A nanobody against a LytTR-type domain

The target is an HTH LytTR-type domain-containing protein from Cytophagales, possibly a single domain of it. The site lies mostly on its strands and nearby loops, and is rich in aromatic side chains.

Target sequence: MKTIISMNTFTKSIIPEKLIYNYGKKAVEFNNIKYIESFAGNYSMIRLNGKGYICSSFTLKHYTSKLEGRCNFFLARKGLLLNLEFIQEIVDEKGVKSVRLSTGEVFKLSRRLGSRLIDYLNEN

Starting nanobody: QLQLVESGGGLVQAGGSLRLSCTASGSSDLMGWFRQGPGKEREFVAYILWDGGNTYYADSVKGRFTISRDNAKNTLYLQMNSLKSEDTAVYYCAATTLKGEFELVWGKGTRVTVSS

Computed backbone of the complex, before any changes:
Amino acid sequence: MKTIISMNTFTKSIIPEKLIYNYGKKAVEFNNIKYIESFAGNYSMIRLNGKGYICSSFTLKHYTSKLEGRCNFFLARKGLLLNLEFIQEIVDEKGVKSVRLSTGEVFKLSRRLGSRLIDYLNEN
Amino acid sequence: QLQLVESGGGLVQAGGSLRLSCTASGSSDLMGWFRQGPGKEREFVAYILWDGGNTYYADSVKGRFTISRDNAKNTLYLQMNSLKSEDTAVYYCAATTLKGEFELVWGKGTRVTVSS
């Protein structure tokens, strides 16, 4: 295993925004969302920091169009929109790149989107 | 307020089978099973929509687990066959009530232990 990126410092100017949900009755700050992933083809599963999940009947494309490049979210592979604030490291193991979040989750990256993520993190 | 109660967990030998049930206090749009193994994050297992025709399984359980629901009884099932030690976890029933963006409602979980 070879560490290619370690997120000792990641600083980005962040516009404070919230996801408003549950008919406008609840809100969660985007910095408390770890990732959003495609779920059941037409749904999205929003993973909160801590124990919570929000199940959305909107597709991942809905969130990608709203969030990518704007609120520290990046499409890291087909079906996975990551919050960059939670990335701890990117490692390479026998040519397969993976991202590890500070909360312990590990995701394999696709070749093309993973390389784009690495380039983005190195430039910012 | 939707309430979910799981049952059917227990100790089972590797290669064995177990059937989990989850009774809901009302109707739900999407129901599913998640599990949390020792020292691991809670992970998705399977889901089923209210019409019973749309199902989806995590790769790790495809071909071994079958999800089903009986809407007349508001009950969700998970038939688990060919169990492996890595299937050891607390299994949680989860559901949503409406389309939109809503927190999943969780049951309290039922423990499954697969001994080798």

All structures and outcomes here are computed rather than measured, reflecting how a prediction model rates each variant's interface. Residues are numbered sequentially along each chain, without an antibody scheme.

At the start, binder residues 100 to 104 form backbone hydrogen bonds with target Ser57, Asn22, Cys55 and Tyr53, while other binder residues meet target Phe39 and Tyr43. Each trial makes replacements in the best binder so far, the template, and is compared with it.

In the first trial, Gly100Lys ranks lower. The glycine backbone hydrogen-bonds to target Ser57, whereas the lysine variant cannot be placed reliably. A long side chain may be hard to accommodate there.

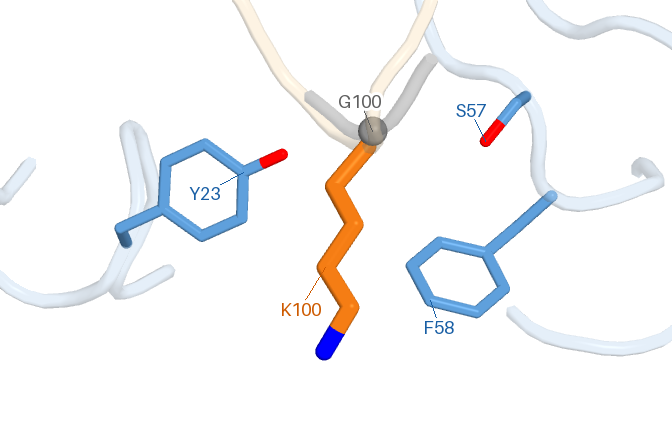
Gly100Lys with target Tyr23, Ser57 and Phe58, the old residue in gray, the new in orange and the target's in blue. The close-ups each come from a single predicted structure, whose polar contacts are dashed; the discussion ignores those that don't recur across predictions.

Glu103Val is computed to be strongly unfavorable. The glutamate lies against target Tyr21, hydrogen-bonds to it and forms a salt bridge with target Lys26. Valine's side chain can supply neither polar bond, which may be why no dependable pose emerges.

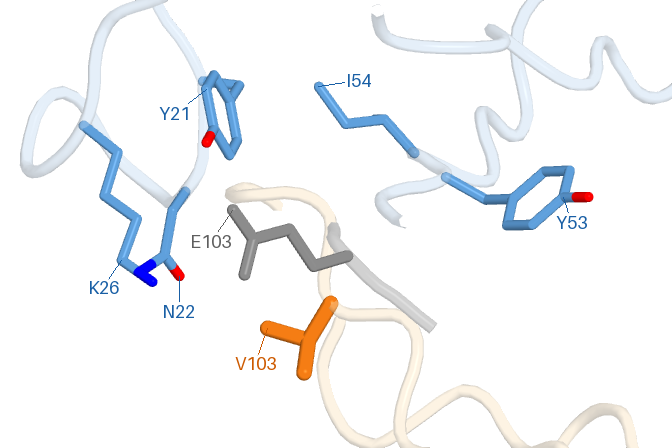
Glu103Val, overlaid on the template's pose, with target Tyr21, Asn22 and Lys26.

With Glu101Asn, the modelled interaction gets much weaker. This glutamate rests against target Tyr21, Ser56 and Phe58 and hydrogen-bonds to target Tyr63. The variant's placement is uncertain, but a shorter polar residue plausibly fills that aromatic niche poorly.

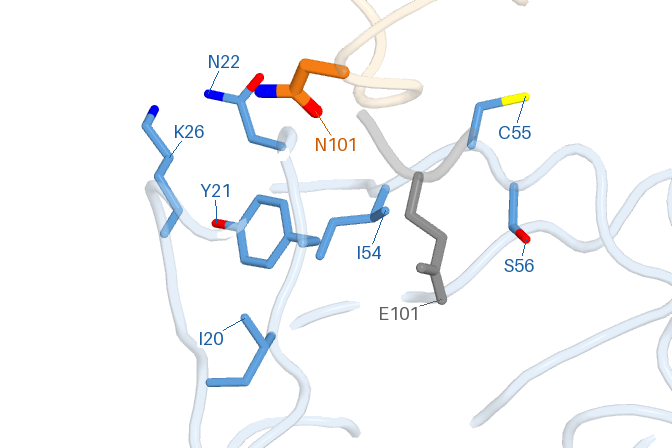
Glu101Asn, overlaid on the template's pose, with target Tyr21, Asn22 and Ser56.

Phe102Glu ranks about level, and the template stays. The ring's contact with target Asn22 goes and some contacts elsewhere shift, but the backbone bond to target Cys55 survives. An aromatic ring seems dispensable here.

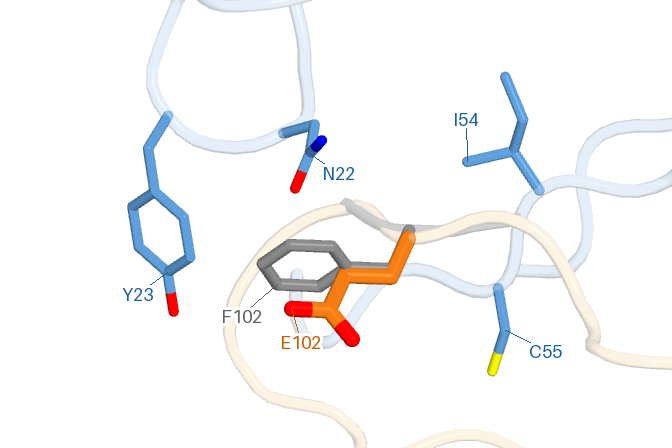
Phe102Glu beside target Asn22, Tyr23 and Cys55.

Asp29Val/Gly100Thr is predicted to destabilize the complex greatly. Valine removes the side chain that hydrogen-bonds to target Tyr43, and threonine adds a branch beside the bonds to target Ser57. No trustworthy pose results, and either replacement could be responsible.

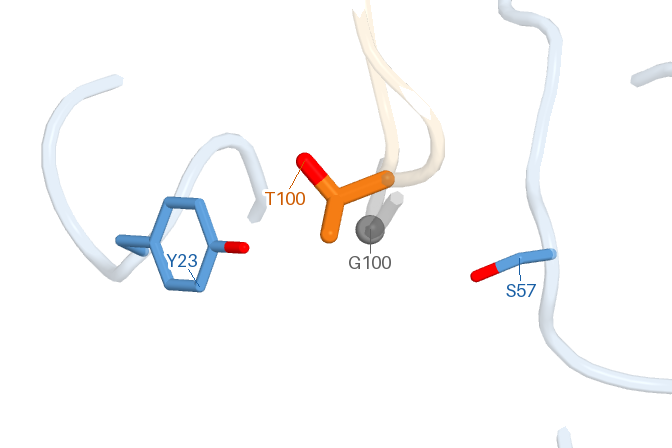
Gly100Thr with target Tyr23 and Ser57.

Thr97Glu ranks higher and enters the template. Neither threonine nor glutamate touches the target consistently, so direct contacts do not explain the gain.

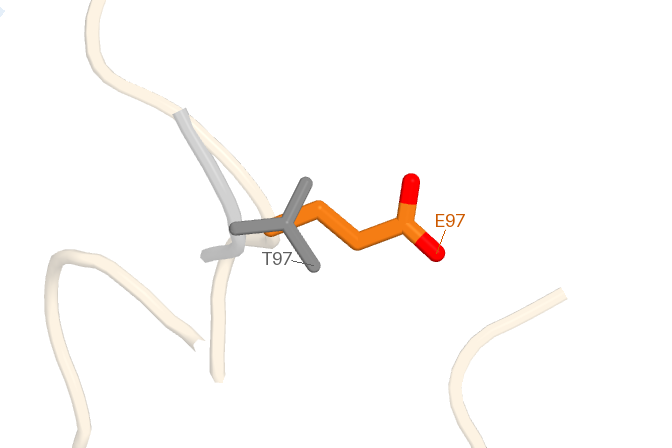
Thr97Glu, with no target residue near enough to draw.

Leu30Met/Gly100Phe is computed to be unfavorable. Leucine touches target Phe39, Tyr43 and Cys55, while methionine keeps only Phe39. The new phenylalanine retains the bonds to target Ser57 and reaches target Phe58, but binder Asp29 and Leu49 let go of target Tyr43. The added packing apparently fails to offset the losses.

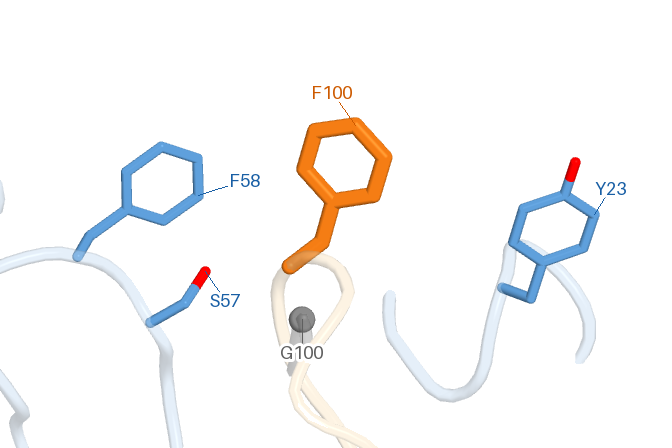
Gly100Phe with target Tyr23, Ser57 and Phe58.

Phe102Met is predicted to stabilize the complex and is carried forward. Like the phenylalanine in this template, methionine touches target Asn22 and Tyr23 and bonds through its backbone to target Cys55. Its flexible chain may fit more easily, though the contacts show no clear cause.

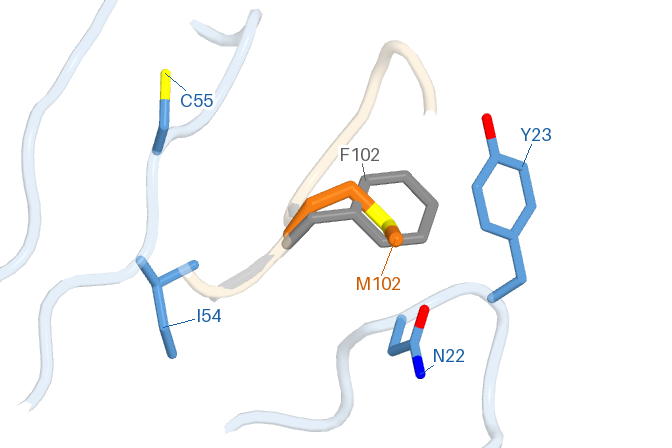
Phe102Met beside target Asn22, Tyr23 and Cys55.

With Tyr47Val/Glu103Gln, the modelled interaction gets stronger, and both replacements join the template. Valine stays on target Phe39 but gives up target Ala40, while binder Tyr56 gains contact with target Gly41. Glutamine still lies against target Tyr21, though without the hydrogen bond. It trades the salt bridge to target Lys26 for a hydrogen bond and adds a backbone hydrogen bond with target Asn22. A charge at 103 therefore seems unnecessary, but neither replacement can take the credit alone.

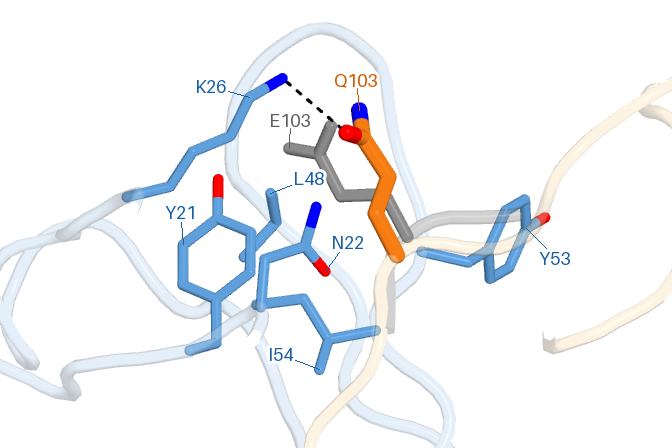
Glu103Gln among target Tyr21, Asn22 and Lys26.

Gly100Leu/Glu101Val ranks far lower. Leucine touches target Tyr23 but loses the bonds to target Ser57, and valine no longer reaches target Leu19 or Tyr63. Binder Asp29 and Leu30 also part from target Tyr43, so several losses may contribute.

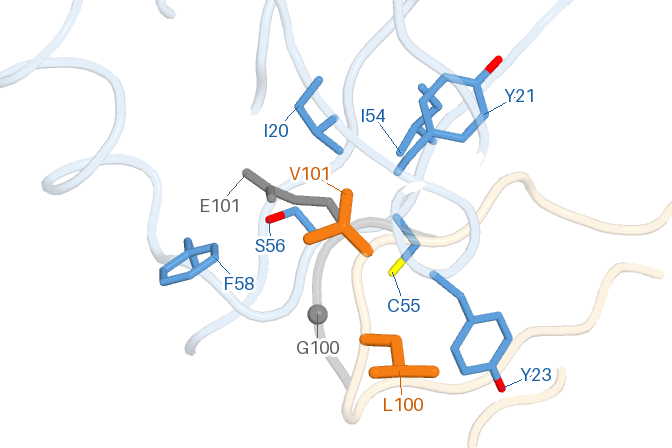
Gly100Leu/Glu101Val with target Tyr21, Tyr23, Ser56 and Phe58.

Leu30Gly/Leu104Asp is computed to be highly unfavorable. Binder Leu30 contacts target Tyr43 and Cys55, and binder Leu104 covers target Met45, Tyr53 and Cys55. The variant has no reliable pose. Deleting one nonpolar side chain and offering a charge to a hydrophobic patch could both be costly.

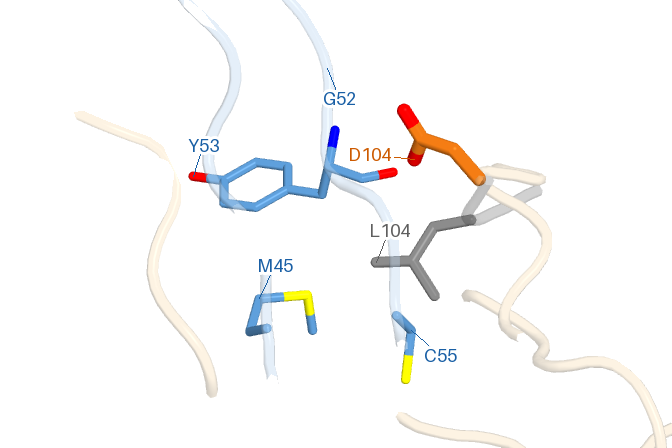
Leu104Asp, overlaid on the template's pose, with target Met45, Tyr53 and Cys55.

Glu101Pro is predicted to destabilize the complex severely. The glutamate's backbone pairs with that of target Asn22. Proline lacks an amide hydrogen and constrains the chain, so it probably disrupts this pairing, although the resulting geometry is uncertain.

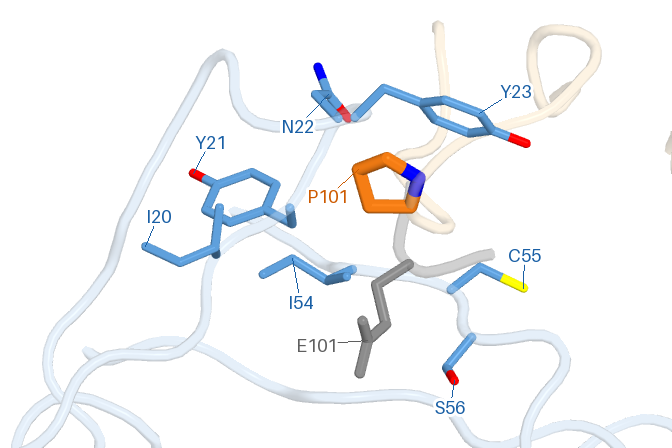
Glu101Pro, overlaid on the template's pose, with target Tyr21, Asn22 and Ser56.

Met102Trp makes the modelled interaction much weaker. Methionine sits against target Tyr23 with its backbone bonded to target Cys55, whereas the tryptophan variant finds no convincing placement. Since phenylalanine and glutamate both fit, the larger double ring may exceed the available room.

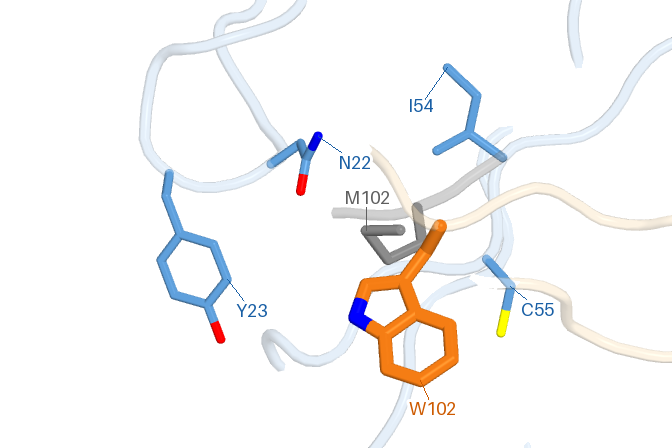
Met102Trp beside target Asn22, Tyr23 and Cys55.

Glu101Ile leaves the ranking essentially unchanged and is not adopted. Isoleucine loses the hydrogen bond to target Tyr63 but preserves the backbone pairing and the packing against target Leu19, Tyr21, Ser56 and Phe58. This suggests that fit matters more here than negative charge.

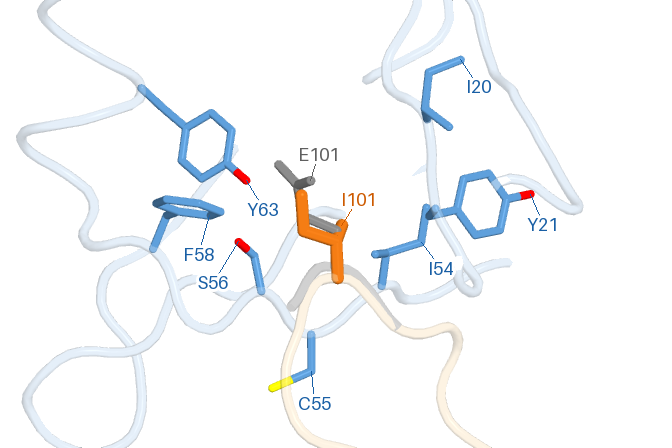
Glu101Ile among target Tyr21, Ser56, Phe58 and Tyr63.

Glu101Arg ranks much lower. The variant cannot be positioned with confidence, so its contacts are unknown. Arginine's length, its positive charge or both may be ill suited to the niche that glutamate occupies.

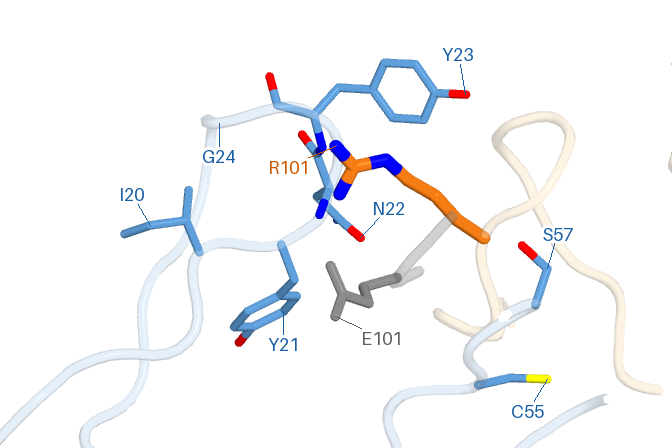
Glu101Arg, overlaid on the template's pose, with target Tyr21, Asn22 and Tyr23.

Glu101Met is computed to be very unfavorable. Methionine keeps glutamate's packing partners and touches target Tyr63 without hydrogen-bonding to it. Isoleucine also lacks that bond, so its loss alone is no explanation. Binder Leu30 loses target Cys55 and binder Lys99 loses target Ser57, hinting that methionine's shape disturbs the surrounding fit.

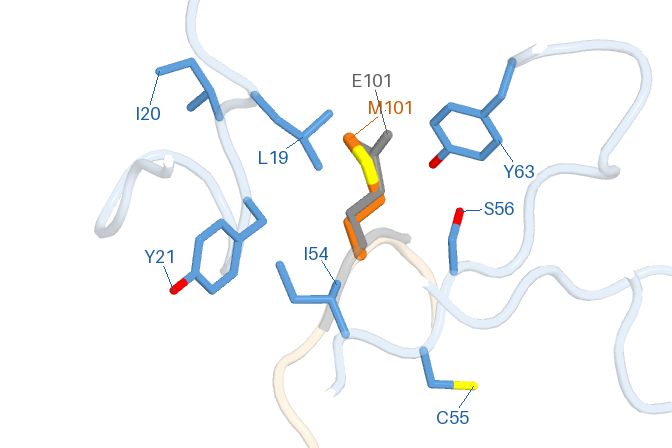
Glu101Met among target Leu19, Tyr21, Ser56 and Tyr63.

With Gly100Met, the modelled interaction gets weaker. The bonds to target Ser57 persist and new contacts appear elsewhere, but binder Asp29 and Leu30 lose target Tyr43. As may be true of the other replacements at 100, adding a side chain seems to alter how the binder sits.

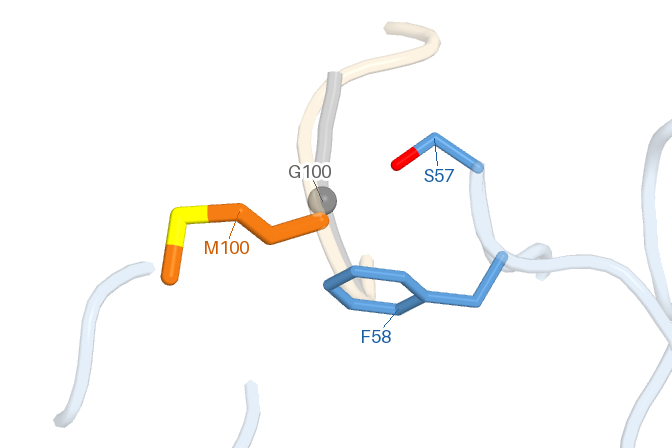
Gly100Met with target Ser57 and Phe58.

The best design overall carries Tyr47Val/Thr97Glu/Phe102Met/Glu103Gln. It ranks far higher than the start, and its interface is predicted with confidence.

Final nanobody: QLQLVESGGGLVQAGGSLRLSCTASGSSDLMGWFRQGPGKEREFVAVILWDGGNTYYADSVKGRFTISRDNAKNTLYLQMNSLKSEDTAVYYCAATELKGEMQLVWGKGTRVTVSS

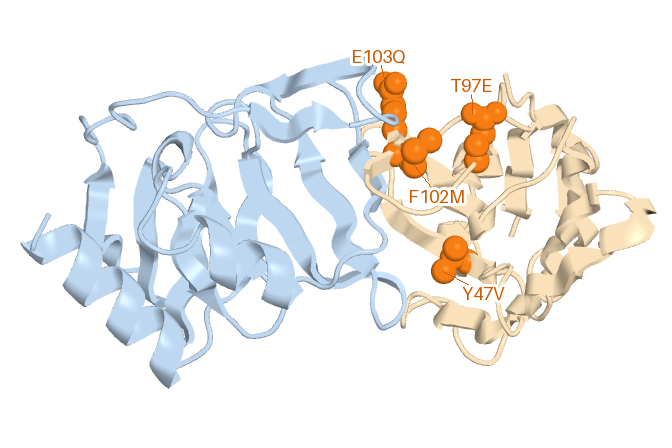
The whole final complex, with the target pale blue, the binder pale orange and the side chains that differ from the start as orange spheres.

So what does this target want? The predictions favor a binder whose residues 100 to 104 pair with the target's backbone. Glycine is preferred at 100, next to target Ser57. Position 101 takes glutamate or isoleucine against target Tyr21 and Phe58, and methionine does best of those tried at 102. At 103, glutamine or glutamate offers a polar partner to target Lys26. Leucine at 104 covers the hydrophobic patch around target Tyr53, though it is changed only as part of a pair.

Around this core, binder Asp29, Leu30 and Leu49 meet target Tyr43, binder Phe44 and Val47 meet target Phe39, and binder Trp106 meets target Tyr53. Glutamate is favored at 97 without an evident contact. The predictions argue against adding a side chain at 100, against asparagine, proline, arginine or methionine at 101, against tryptophan at 102 or valine at 103, and against combining glycine at 30 with aspartate at 104.